The surface covered by this binder, on the DUF3892 domain-containing protein of Oenococcus oeni, runs from a group of strands, across neighbouring loops, to a polar helix. It mixes aromatic and aliphatic side chains with charges of both signs. The binder is a helical miniprotein of 87 residues. Nothing here rests on binding measurements: every structure and every outcome is a computed prediction.

Target sequence: MAKKKAKFKREIVAVKLFVDPKGNKRVVAVKLASPRVTKDYRISYRASAHDMDQEIKSDISYFYINPSNRKKANKVKVVSKKNPKKSYVLTKDSDSEIDNLLKLPHFQ

Starting binder sequence: SEEELEARIARLVVEATARLRREFARRYGLDEGRVERIIAGMREALRRSGEGTHEQRSAFLALLTKKQQKKFLHAVVAAQDRILAAQ

A model of the two together, with the target as the first chain:
Amino acid sequence: MAKKKAKFKREIVAVKLFVDPKGNKRVVAVKLASPRVTKDYRISYRASAHDMDQEIKSDISYFYINPSNRKKANKVKVVSKKNPKKSYVLTKDSDSEIDNLLKLPHFQ
Amino acid sequence: SEEELEARIARLVVEATARLRREFARRYGLDEGRVERIIAGMREALRRSGEGTHEQRSAFLALLTKKQQKKFLHAVVAAQDRILAAQ
């Protein structure tokens, strides 16, 4: 009997930052790229942290390739806020002083 | 241009999502009038801002059980991945 193994893995290639009132840099949106696109890295789709949280809670995973070690893929998690526009994304289980997610290219 | 491609992808995703919302509405016996208003709001948000709004997505998910939400979100992500791959 074949086991179900359909897990969606979505690659983050860029991040949108918001600086909160305390001066913390927060990732509030991301750009996603298709892993099967071979000709054009510009093919992407924007996702908000709020949408990502809903999807992570439904067994959809998000990851990025660590810019400081391109052999490593890091998973992410979301900190949900009452105002969904203030929800933000972090590297899951990061023990780095500076979250490597912040080192991805930024977009407006 | 990159902006034109992103805009085309966003439109394709919104239309694919609208088809999925109607399919799930029929499957689960949801109020079709509420679902059509959600779809119309999503399309209007795309027209105004160039991207859909998260409010319409949250409103639709609120009509579903947690199990149904998972099935719906998996279908949406699969459609998004297919659209990205076809570009």

At the outset, the binder's first helix lies against target K31, I43, Y45 and R46. Its third helix faces target H50, D51, Q54 and E55, and its fourth stretches from target S58, D59 and I60 across F8 and R10 to I43 and Y45. Each step makes a swap in the binder and compares the result with the current lead, initially the starting design.

All told, the R21→M variant is predicted to bind the target more strongly. Position 21 lies in the first helix, where neither arginine nor methionine keeps a lasting hold on the target, so the contacts do not explain the gain. An indirect effect of removing a positive charge is possible. The variant becomes the current lead.

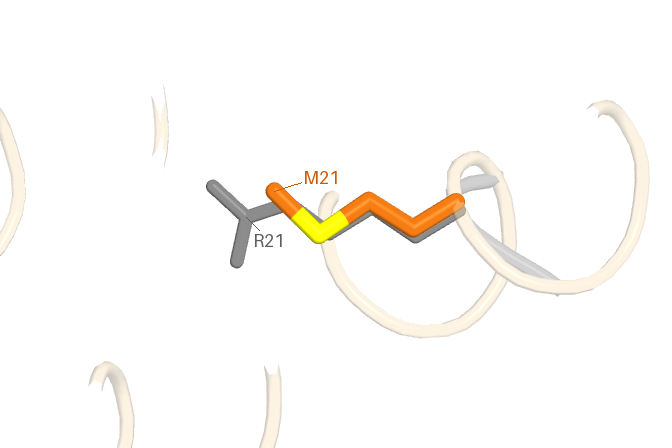
R21→M, with the old side chain in gray and the new one in orange; target residues, blue in the close-ups, are too distant to be drawn here. Throughout, dashed lines are the polar contacts of just the one model drawn; the text follows the consensus of the predictions, so the two can differ.

For predicted binding to the target, S58→L is detrimental. The binder's serine, in the third helix, forms hydrogen bonds with target H50 and Q54. Leucine rests against H50 but has no polar group to continue those bonds, which probably accounts for the loss. Serine stays.

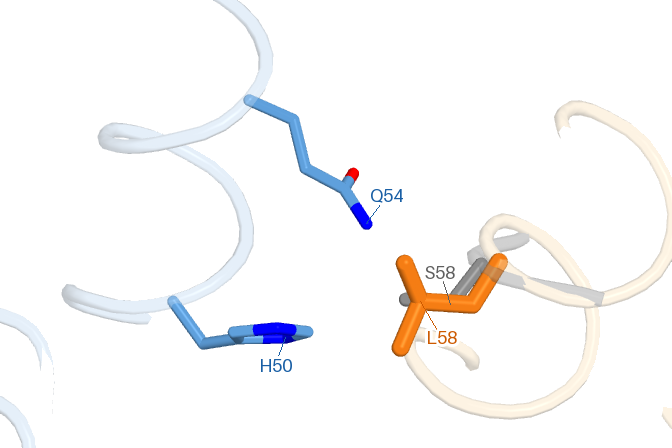
S58→L in the binder, with target H50 and Q54.

For L5→R, the predicted call is no difference. In the first helix, leucine leans on target I43, whereas arginine lies against R42. Binder E2 also loses touch with R42, and binder Q87 with I43. This patch appears to tolerate some rearrangement, and the current lead is unchanged.

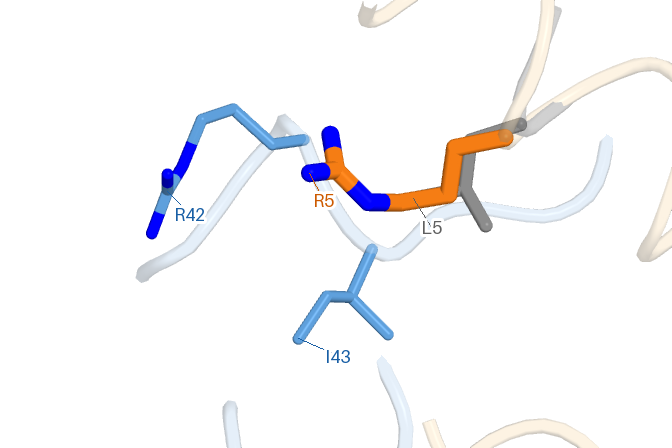
L5→R, with target R42 and I43.

What S58→Y does to modelled binding is weaken it. Tyrosine has a hydroxyl, like the binder's serine, but carries it at the far end of a bulky ring. It only grazes target H50 and Q54, and the hydrogen bonds disappear, suggesting that a polar group must sit close to the backbone to serve here. The swap is dropped.

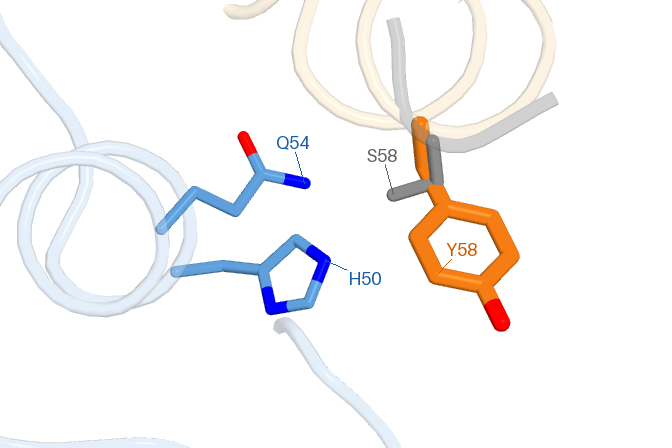
S58→Y in the binder, beside target H50 and Q54.

A change is made to the binder, S58→D, and the predicted outcome is an improvement. Aspartate preserves the hydrogen bonds to target H50 and Q54 and also nestles against H50. A short side chain with a good hydrogen-bond acceptor seems to suit this site, offering what both leucine and tyrosine give up. The current lead now carries R21→M + S58→D.

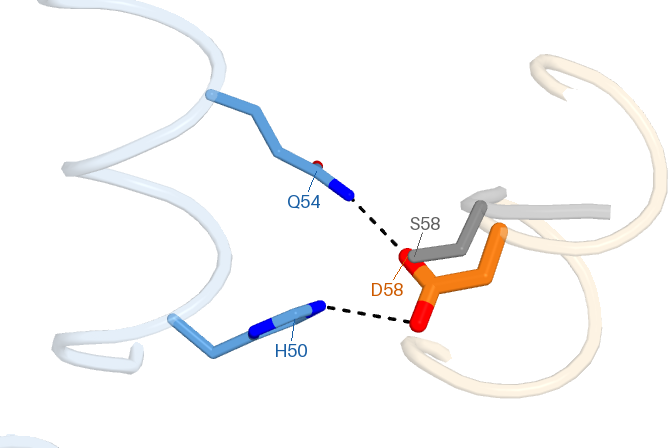
S58→D in the binder, with target H50 and Q54.

All told, the R57→Y variant is expected to bind more weakly. From the third helix, arginine lies along target D51 and E55, forms salt bridges with both, and hydrogen-bonds to Q54 and the backbone of D51. Tyrosine retains only a touch on D51, and binder V77 parts from E55. An uncharged ring seems a poor substitute at this acidic patch, and arginine is kept.

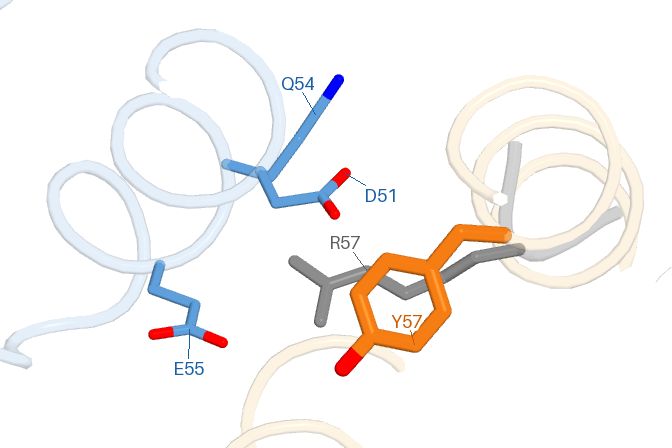
R57→Y, with target D51, Q54 and E55.

For computed binding, V13→A is neutral. Both side chains reach target Y45 from the first helix, and in the variant binder Q80 gains a hydrogen bond to that tyrosine. The extra bulk of valine appears dispensable, though removing it earns nothing, so the current lead stands.

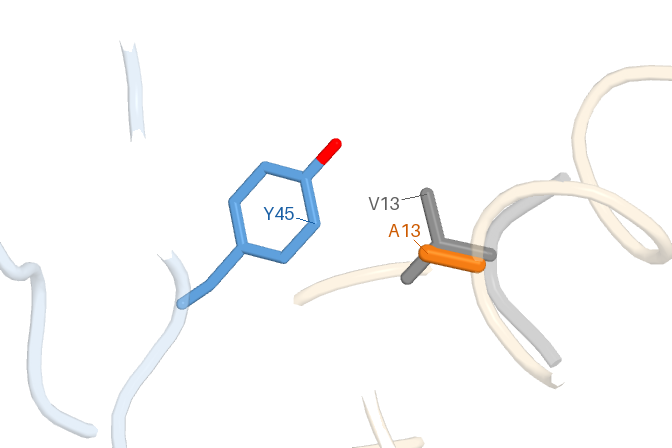
V13→A, next to target Y45.

L84→V draws a predicted call of no difference. Near the end of the fourth helix, leucine sits against target S34, I43, S44 and Y45. The shorter valine loses S44 but keeps the rest, which is apparently enough. The swap is not carried forward.

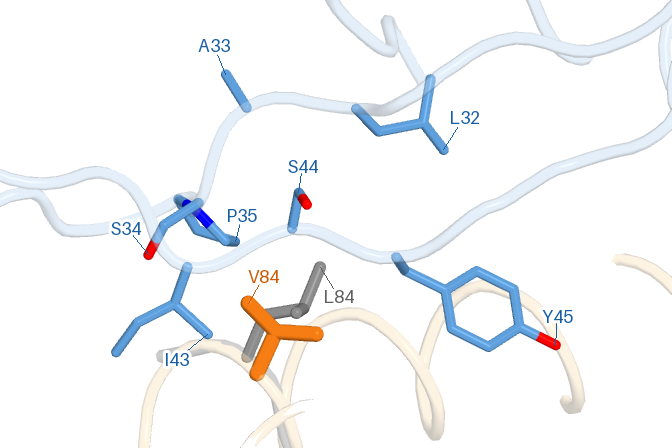
L84→V, with target residues including S34, I43, S44 and Y45.

What E2→D does to predicted binding is leave it as it is. At the start of the first helix, glutamate and aspartate each lie against target R42. Shortening the side chain preserves both the charge and the contact, and the current lead keeps its glutamate.

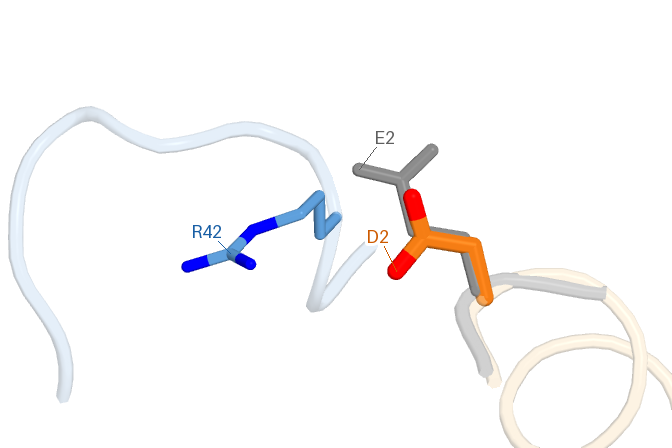
E2→D, beside target R42.

The binder is next given R57→E, and the modelled outcome is a steep decline. Glutamate keeps none of arginine's bonds to target D51, Q54 and E55, and the binder shifts on the target. Binder E6 gives up its salt bridge with K31 and moves to R42 and I43, while binder E2 and L5 lose their contacts there. Placing an acid opposite an acidic patch plausibly adds repulsion to the loss of the salt bridges. The variant is set aside.

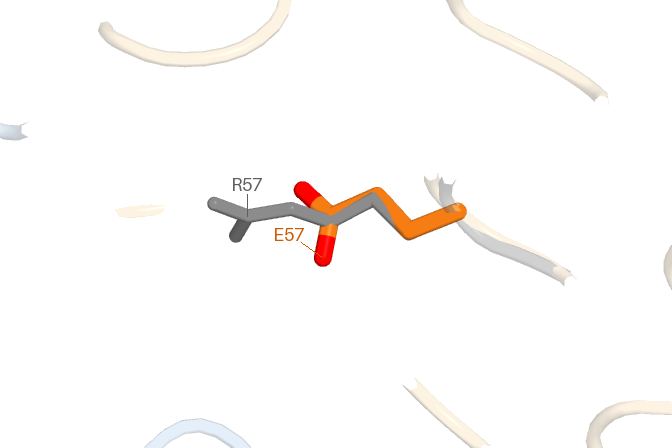
R57→E, with the old binder laid onto the new pose and no target residue near enough to be drawn.

All told, the E6→Y variant is predicted to bind no differently. Glutamate in the first helix forms salt bridges with target K31 and R46; tyrosine simply lies against R46, and binder V77 loses contact with E55. Either those salt bridges contribute little or the ring compensates for them. The current lead is retained.

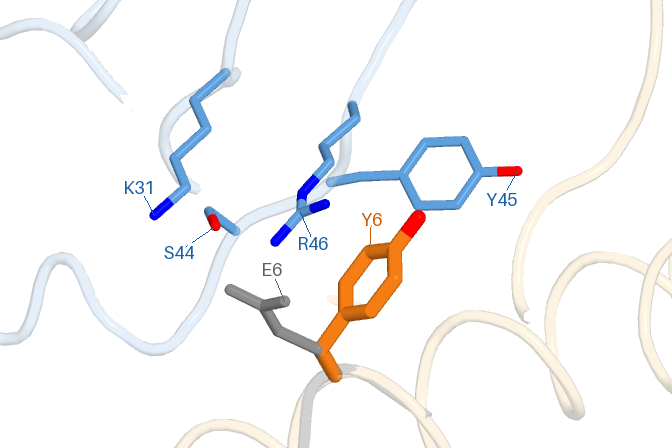
E6→Y, with target K31, S44, Y45 and R46.

For expected binding, R57→M is severely detrimental. Methionine is long and flexible like arginine, yet finds no stable partner on the target. Binder L73 also comes away from Q54 and E55, and binder V77 from E55. Since an uncharged side chain also does this much harm, the likely common cause at position 57 is the loss of arginine's salt bridges and hydrogen bonds. Arginine remains.

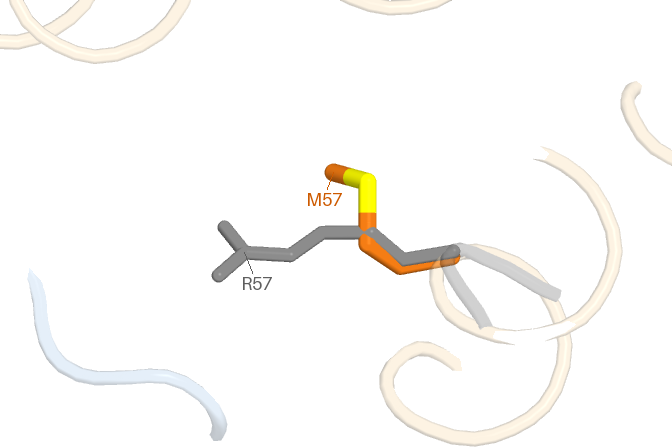
R57→M, with the old binder superposed on the new pose and no target residue within drawing range.

On K70→N, the computed verdict is no difference. Lysine in the fourth helix touches target S58 and D59 and forms a salt bridge with the latter. Asparagine lets go of D59 but stays against target S58 and hydrogen-bonds to it. One polar interaction seems able to stand in for the other, and the current lead does not change.

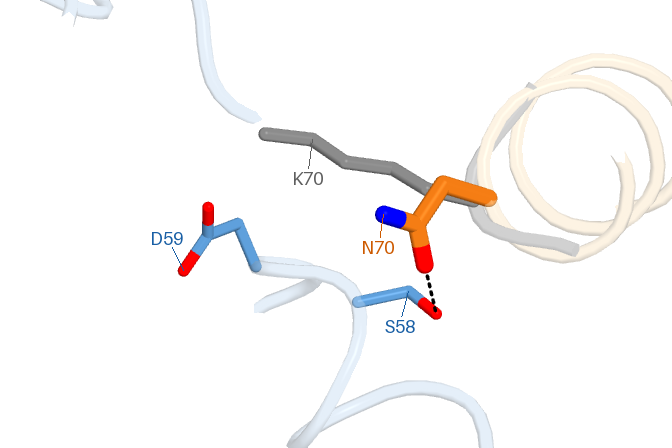
K70→N, with target S58 and D59.

The predicted effect of A85→L is to leave binding as it is. Alanine, late in the fourth helix, only brushes target S34 and V37, while leucine reaches P35 and R36. Binder K70 also ends up near the like-charged target K4. The added contact brings no net benefit, whether because it is worth little or because repulsion offsets it, and alanine stays.

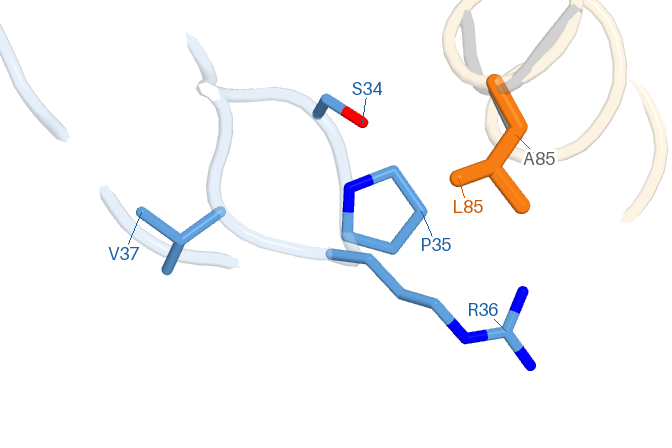
A85→L, with target S34, P35, R36 and V37.

Another change is made, L5→M, and the expected outcome is no change in binding. Methionine gives up leucine's contact with target I43 and only skims R42. Together with the arginine variant, this suggests that the design depends little on position 5 meeting I43. Leucine is kept.

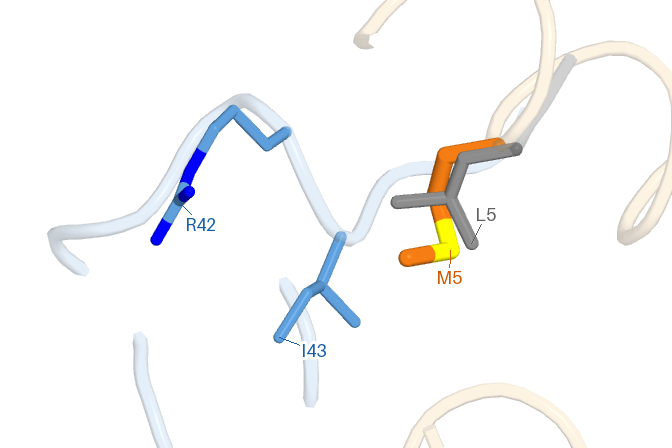
L5→M, beside target R42 and I43.

All told, the V77→D variant is predicted to bind far more weakly. Valine in the fourth helix is tucked among target F8, R10, E55 and I60. With aspartate, the binder cannot be placed reliably, so its new contacts are unknown. A reasonable inference is that a charge is costly against the nonpolar F8 and I60 and near the acidic E55, even with R10 at hand. The swap is discarded.

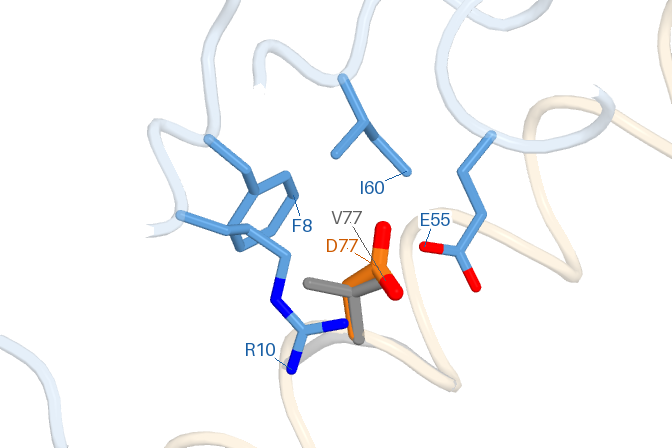
V77→D, laid onto the earlier design's pose, with target F8, R10, E55 and I60.

For modelled binding, V77→Y is detrimental. Tyrosine keeps target F8, R10 and I60, leaves E55, reaches K9, and adds hydrogen bonds to R10 and the backbone of K9. Elsewhere, however, binder E6 loses its salt bridge with R46, binder A78 parts from F8, and binder L84 from S44. The ring may be too large for the space valine fills, gaining local bonds at the expense of the wider fit. Valine stays.

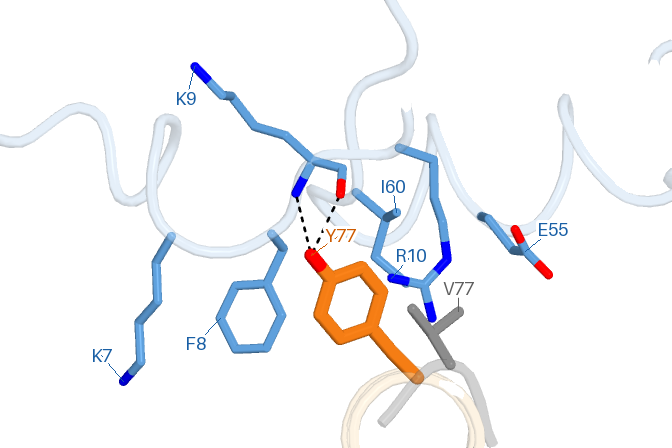
V77→Y, with target residues including F8, K9, R10, E55 and I60.

The best design overall is therefore R21→M + S58→D. It is predicted to bind far better than the starting design, and its interface is modelled with confidence.

Final binder sequence: SEEELEARIARLVVEATARLMREFARRYGLDEGRVERIIAGMREALRRSGEGTHEQRDAFLALLTKKQQKKFLHAVVAAQDRILAAQ

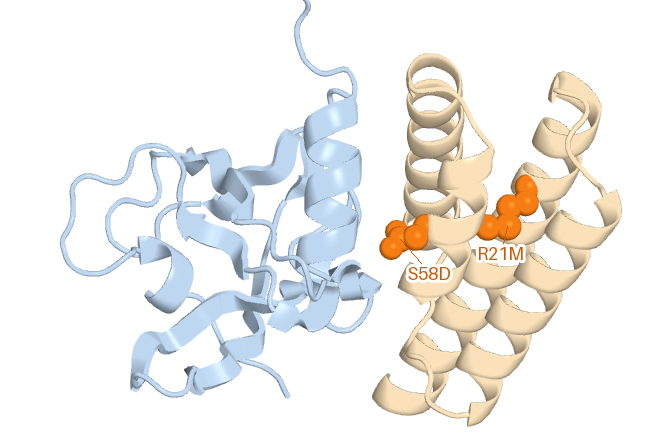
The whole final complex, with the target in pale blue, the binder in pale orange and the side chains that differ from the start as orange spheres.

Against this target, the predictions favor an interface carried by binder positions 57, 58 and 77. Position 57 calls for arginine, bonded to target D51, Q54 and E55; the aromatic, aliphatic and acidic replacements tried all cost predicted binding. Position 58 prefers a short polar side chain that hydrogen-bonds to target H50 and Q54, with aspartate ahead of serine and the bulkier leucine and tyrosine best avoided. Position 77 suits a compact nonpolar residue against target F8 and I60, rather than an acid or a large ring. Methionine is favored over arginine at position 21, for reasons the contacts do not reveal.

Binder positions 2, 5, 6, 13, 70, 84 and 85 tolerate the swaps tried without gaining from them. Other contacts, including binder H74 with target F8 and I60 and binder D81 with target R10, appear in both the starting and final designs, but their worth is untested. Above all, the predictions favor keeping the polar bonds to the target's helix and a snug nonpolar fit beside F8 and I60, since extra contacts alone do not ensure a better design.